Engineer: How does a binder grip a helix where a small hydrophobic patch sits among charged side chains, each costly to bury without a partner? That is the problem this nanobody faces on a MoaD/ThiS family protein from Xylanibacillus composti.

Target: MKVMFSANGKLREALKGDVELYIEASSCSLHDAIRLVGEQLQPGQRDLLLDEDQHTVHQHILLAVNDEMVTEDEWLRDGDRISVLMPMAGG

Starting nanobody, numbered sequentially along the chain: QVQLAESGGGLVQAGGSLRLSCAASGRTSNIYYMGWFRQAPGKERDFVAGIIWRSGIIYYADSVKGRFTITRDNYKNTLYLQMDSLKPEDTAVYYCKGLVEDSYTGSYYEVWGQGTLVTVSS

Analyst: All structures and binding effects here are computed, and none has been checked by experiment. The nanobody's Tyr32, Tyr33 and Ile52 lie along the target helix from His31 to Glu39, and its Lys97 forms a salt bridge with Glu39. Each trial is compared with the reference, the best design so far.

Engineer: The first trial combines Tyr33→His in CDR1, Ser55→Pro in CDR2 and Tyr109→Asp in CDR3. Tyr33 rests on the target's Leu36 and Glu39, Ser55 grazes its Asp32, and Tyr109 has no lasting contact. What happens?

Analyst: Predicted binding is sharply reduced, and no reliable pose emerges. Histidine may cover Leu36 poorly, or proline may distort CDR2.

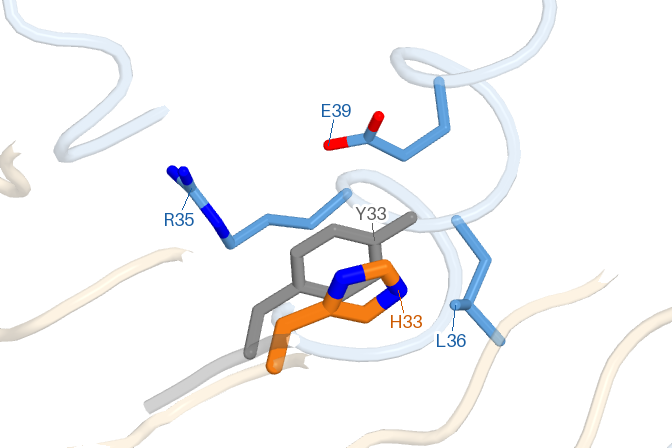
Tyr33→His beside the target's Arg35, Leu36 and Glu39, with old side chains gray, new ones orange and target residues blue. In every panel, a dashed line is a polar contact in that particular model; only those that persist from model to model count as bonds in the text.

Engineer: What about Ile52→Val, Ser55→Glu and Tyr108→Phe? Ile52 touches the target's Asp32, Arg35 and Leu36, Ser55 is near Asp32, and Tyr108 meets the target's His55.

Analyst: The set is expected to hurt greatly. The pose is uncertain, though the shorter valine could leave a gap against the helix.

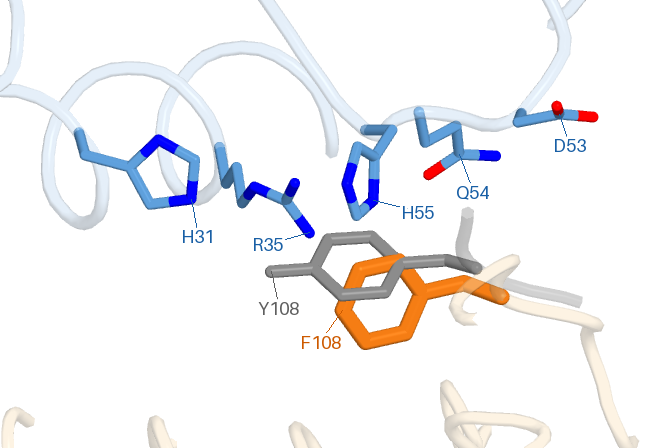
Tyr108→Phe near the target's His31, Arg35 and His55.

Engineer: Next are Tyr59→Met and Tyr109→Asp. CDR2's Tyr59 contacts the target's Leu21, Leu36 and Gln40, hydrogen-bonding to the last, while Tyr109 has no steady partner.

Analyst: Predicted binding is improved, making this the reference. Met59 keeps all three neighbors without the hydrogen bond, and Asp109 stays unengaged. Flexible methionine may fit the leucines better than a rigid ring, though either substitution could be responsible.

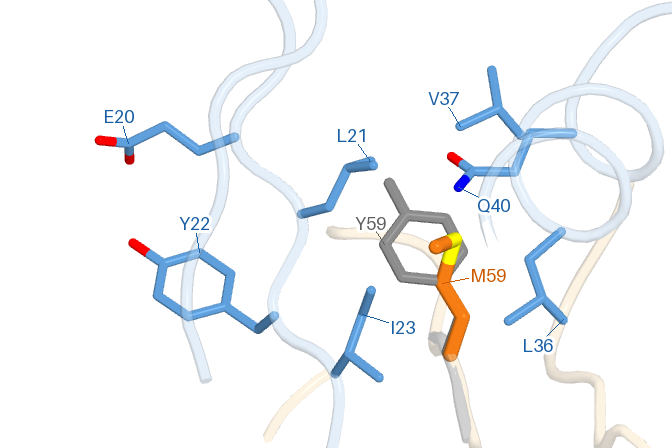
Tyr59→Met among the target's Leu21, Leu36 and Gln40.

Engineer: And Tyr33→Leu, Ser55→Glu and Ile58→Val? Tyr33 covers the target's Leu36 and Glu39, Ser55 skims Asp32, and Ile58 brushes the strand from Tyr22 to Glu24.

Analyst: This is predicted to strengthen binding, and all three carry forward. Leu33 lies against Arg35 and Glu39, Val58 makes a backbone hydrogen bond with Glu24, and Glu55 remains peripheral. The binder's Glu110 gains a salt bridge to the target's Arg46, while its Leu99 leaves Arg35. The interface may have settled into better polar pairings.

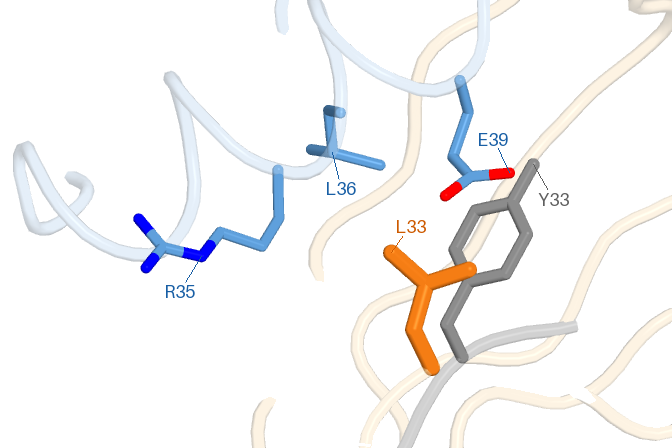
Tyr33→Leu with the target's Arg35, Leu36 and Glu39.

Engineer: How do Tyr32→Phe and Ile52→Pro fare? Tyr32 touches the target's His31 and Arg35 and hydrogen-bonds to Asp32. Ile52 sits on Asp32 and Leu36.

Analyst: Predicted binding is heavily reduced, with no dependable pose. Phenylalanine lacks the hydroxyl that could pair with Asp32, and proline may disrupt the backbone.

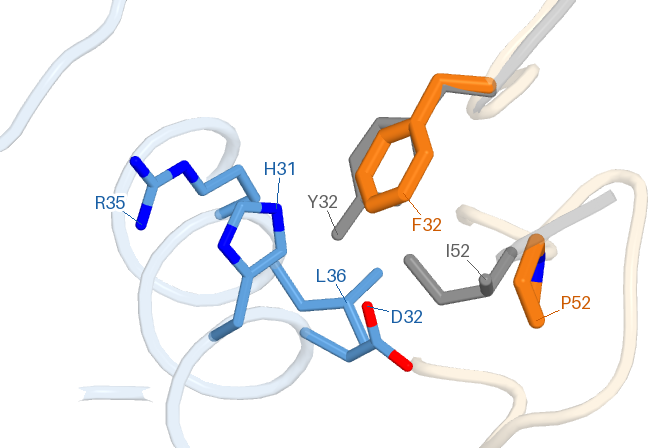
Tyr32→Phe and Ile52→Pro, overlaid on the earlier pose, by the target's Asp32 and Leu36.

Engineer: Then Leu33→Lys, Gly50→Pro and Tyr108→Gly? Leu33 meets the target's Arg35 and Glu39, Gly50 just reaches Leu36, and Tyr108 hydrogen-bonds to His31 and leans on His55.

Analyst: They are expected to hurt badly, and the model cannot place the binder confidently. Plausible costs include a positive charge beside Arg35 and the missing ring at 108.

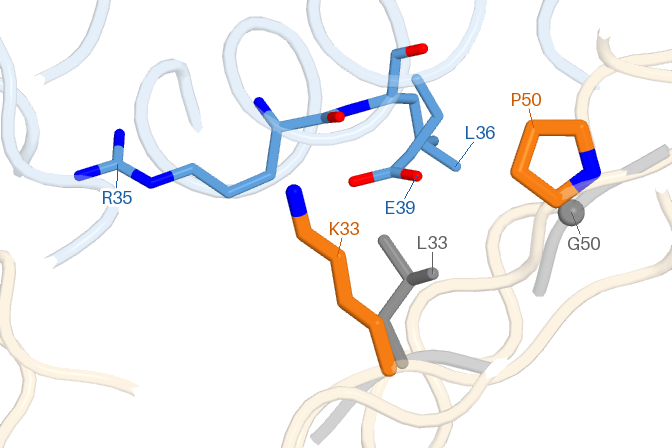
Leu33→Lys and Gly50→Pro, overlaid on the earlier pose, by the target's Arg35, Leu36 and Glu39.

Engineer: Consider Met59→His, Ser107→Asp and Glu110→Asn. Met59 contacts the target's Leu36 and Gln40, Ser107 now has no stable partner, and Glu110 pairs with Arg46.

Analyst: That is predicted to weaken binding greatly, leaving the pose unresolved. Neutral asparagine cannot form the salt bridge, and histidine may be too polar for Leu36.

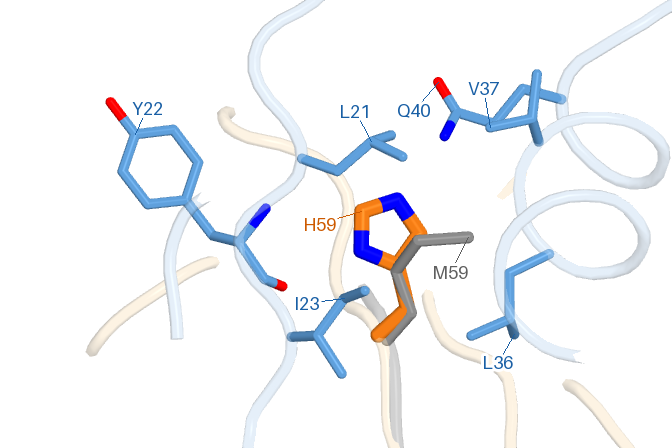
Met59→His near the target's Leu36 and Gln40.

Engineer: What of Tyr32→Ile and Leu33→Ile, where the present residues span the target's His31, Asp32, Arg35 and Glu39?

Analyst: Predicted binding is much reduced, without a trustworthy pose. Isoleucine cannot replace tyrosine's side-chain hydrogen bond, and branching close to the backbone may fit poorly here.

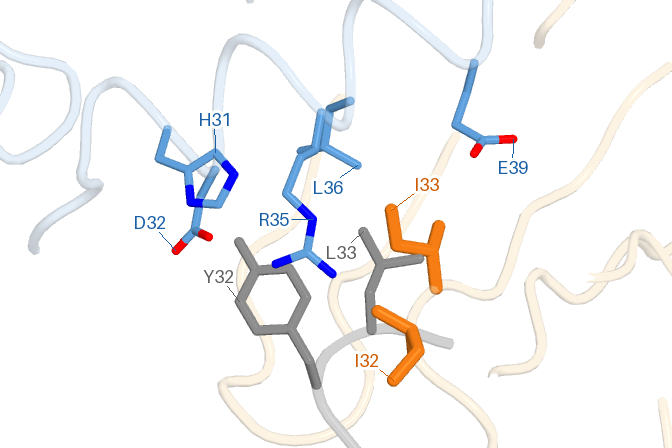
Tyr32→Ile and Leu33→Ile along the target's Asp32, Arg35 and Glu39.

Engineer: Now take Leu33→Val, Ile52→Leu and Val58→Tyr. Leu33 touches the target's Arg35 and Glu39, Ile52 touches Asp32 and Leu36, and Val58 bonds to Glu24's backbone.

Analyst: The combination is expected to hurt substantially. Val33 hardly reaches the helix, Leu52 keeps both neighbors, and Tyr58 pairs with Tyr22 instead. That suggests a shifted binder: its Glu55 nears the like-charged Asp32, and its framework Phe37 and Glu44 lose contacts.

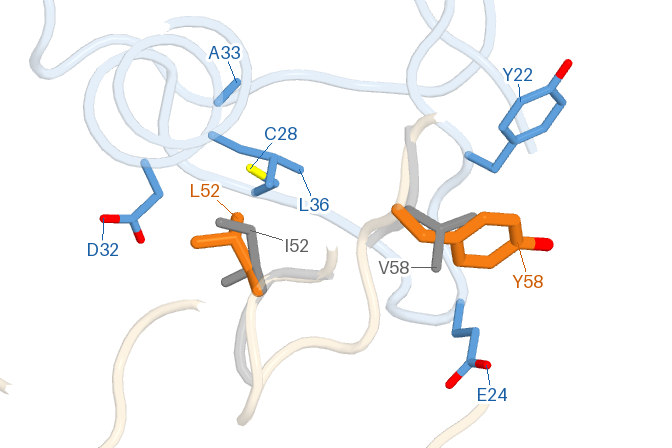
Val58→Tyr and Ile52→Leu, with the old binder overlaid on the new pose, near the target's Tyr22, Glu24 and Leu36.

Engineer: And Ser29→Asp, Gly56→His and Ser107→Gly, one in each CDR, all at positions without steady target contact?

Analyst: These are expected to help, and they join the reference. Asp29 stays unengaged, His56 brushes the target's Glu24, and Gly107 grazes Gln54 and Thr56. The binder's Thr105 gains a hydrogen bond to Gln54. Glycine may let CDR3 bend toward that loop, but its share is not isolated.

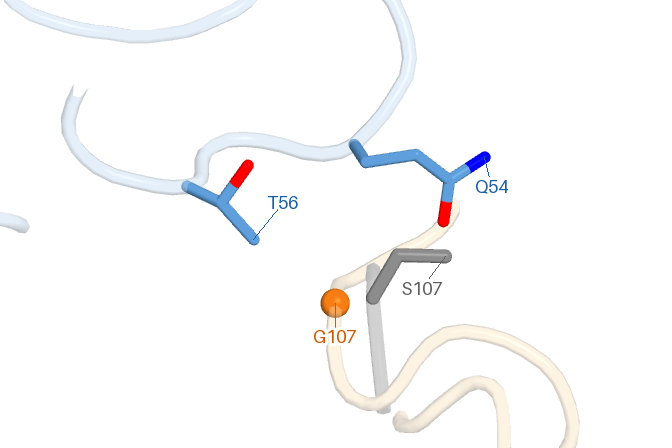
Ser107→Gly beside the target's Gln54 and Thr56.

Engineer: Suppose Val58→Ile and Met59→Tyr restore the starting residues. Val58 holds the target's Glu24, and Met59 rests on Leu36 and Gln40.

Analyst: Predicted binding is strongly reduced. Ile58 keeps the backbone bond and Tyr59 regains its hydrogen bond to Gln40, but the binder's Tyr32, Lys97 and Leu99 lose packing with His31, Glu39 and His55, respectively. Extra bulk may displace the rest of the interface.

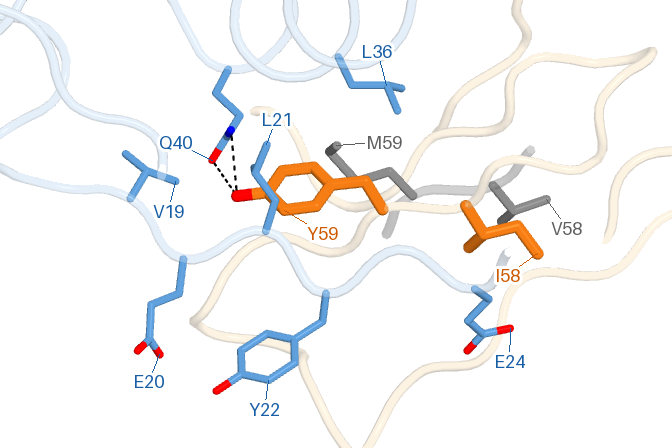
Val58→Ile and Met59→Tyr by the target's Glu24, Leu36 and Gln40.

Engineer: What about Leu33→Tyr with Tyr108→His? Leu33 lies on the target's Arg35 and Glu39. Tyr108 touches His31 and His55, hydrogen-bonding to His31 and, through its backbone, to Gln54.

Analyst: The pair is predicted to weaken binding. Tyr33 returns to Leu36 and Glu39, and His108 bonds to Arg35 and His55. Those bonds apparently do not repay the lost links to His31 and Gln54, including Thr105's hydrogen bond.

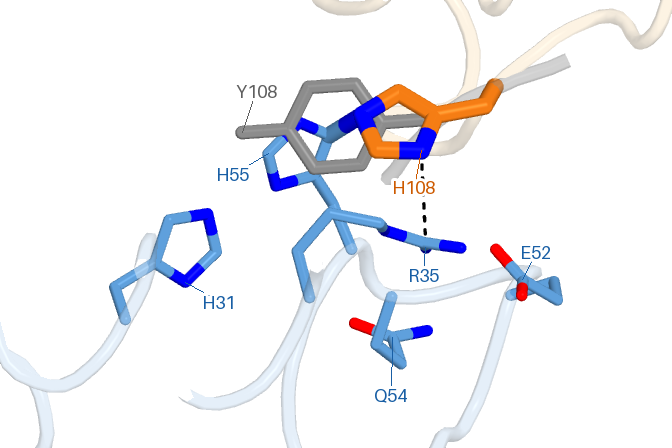
Tyr108→His among the target's His31, Arg35, Gln54 and His55.

Engineer: Next come Ile51→Val, Glu55→Asp and Met59→Phe. Ile51 skims the target's Leu36, Glu55 skims Asp32, and Met59 contacts Leu36 and Gln40.

Analyst: Predicted binding is reduced by a wide margin. Val51 loses contact, Phe59 keeps only Leu36, and Asp55 sits close to Asp32. Charge repulsion and poorer packing may both contribute.

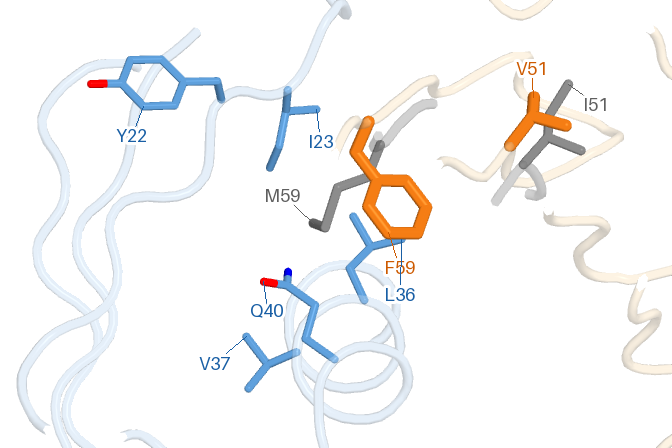
Met59→Phe and Ile51→Val near the target's Leu36 and Gln40.

Engineer: And Gly50→Ser, Ile57→Leu and Tyr108→Leu? Gly50 borders the target's Leu36, Ile57 rests on Ala25 and Cys28, and Tyr108 links His31, Gln54 and His55.

Analyst: Together they are expected to hurt severely. Ser50 still only grazes Leu36, and Leu57 contacts Ile23, Cys28 and Asp32. Leu108 touches Gln54 and His55 but loses His31 and both hydrogen bonds, a likely cost.

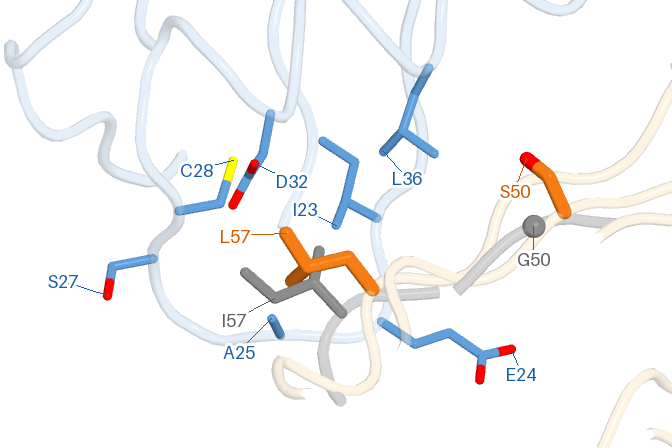
Ile57→Leu and Gly50→Ser around the target's Ile23, Cys28 and Leu36.

Engineer: How about Met59→Tyr, Gly107→Asp and Tyr108→Leu? Met59 meets the target's Leu36 and Gln40, Gly107 brushes Gln54 and Thr56, and Tyr108 spans His31, Gln54 and His55.

Analyst: This is predicted to weaken binding greatly. Tyr59 bonds to Gln40, Asp107 grazes Asp53 and Gln54, and Leu108 holds only His55. Thr105's bond to Gln54 disappears, so CDR3 may be poorly seated.

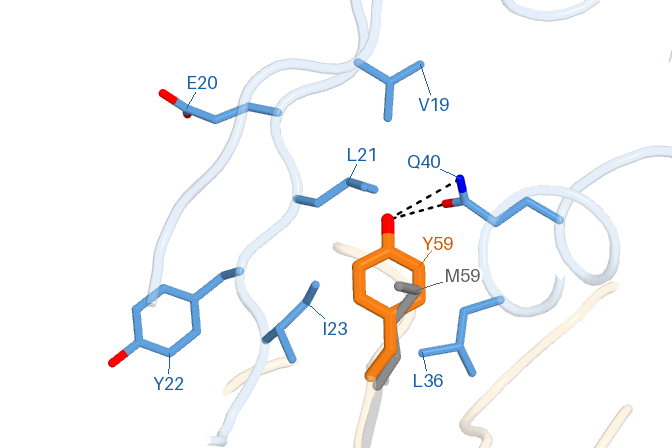
Met59→Tyr against the target's Leu21, Leu36 and Gln40.

Engineer: Then Tyr32→Phe, Gly50→Met and Val58→Ile? Tyr32 bonds to the target's Asp32 and touches His31 and Arg35, Gly50 borders Leu36, and Val58 holds Glu24.

Analyst: Predicted binding is steeply reduced, and no convincing pose forms. The hydroxyl at 32 is gone, and methionine may not fit where glycine sat.

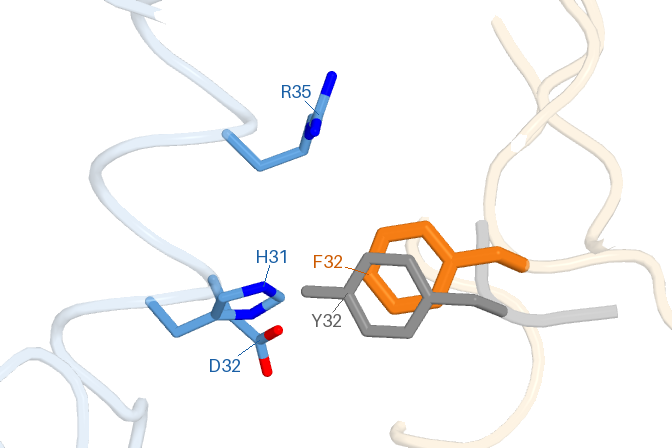
Tyr32→Phe by the target's His31, Asp32 and Arg35.

Engineer: And Gly50→Ser with Met59→Phe, where both present residues border the target's Leu36 and Met59 also touches Gln40?

Analyst: The pair is expected to hurt. Ser50 adds no contact, while Phe59 reaches Leu21, Leu36 and Gln40. The binder's Leu33 leaves Arg35, and its framework Asp46 loses a hydrogen bond to Gln42, suggesting that the ring nudges the binder aside.

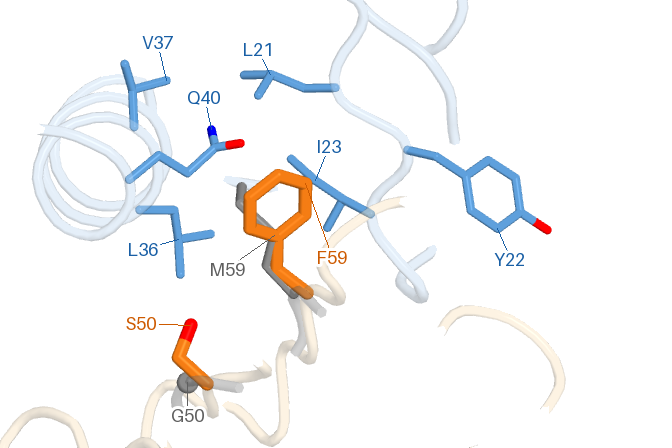
Met59→Phe and Gly50→Ser near the target's Leu21, Leu36 and Gln40.

Engineer: Which design comes out best, and what does this target want?

Analyst: The best carries Ser29→Asp, Tyr33→Leu, Ser55→Glu, Gly56→His, Ile58→Val, Tyr59→Met, Ser107→Gly and Tyr109→Asp. Its modeled interface is confident, and predicted binding is far improved over the start.

Final nanobody: QVQLAESGGGLVQAGGSLRLSCAASGRTDNIYLMGWFRQAPGKERDFVAGIIWREHIVMYADSVKGRFTITRDNYKNTLYLQMDSLKPEDTAVYYCKGLVEDSYTGGYDEVWGQGTLVTVSS

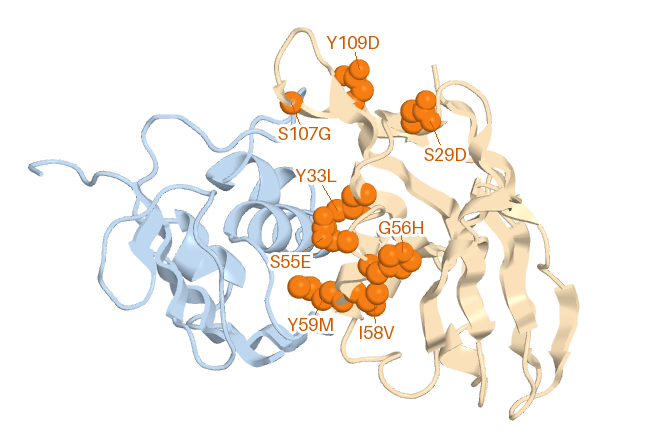
The final complex, target pale blue and binder pale orange, with substituted side chains as orange spheres.

Substitutions always come in groups, so individual preferences are inferred. The predictions favor nonaromatic hydrophobic side chains along the target helix, at the binder's Leu33, Ile52 and Met59, with small Gly50 nearby and Val58 pairing its backbone with the target's Glu24. They favor tyrosines at 32 and 108, which both pack and hydrogen-bond, to Asp32 and His31 respectively. Lys97 and Glu110 supply opposite charges for the target's Glu39 and Arg46, while flexible Gly107 accompanies Thr105's bond to Gln54. They disfavor rings at 59, proline in or beside CDR2, replacing either tyrosine, and an acid held close to the target's Asp32.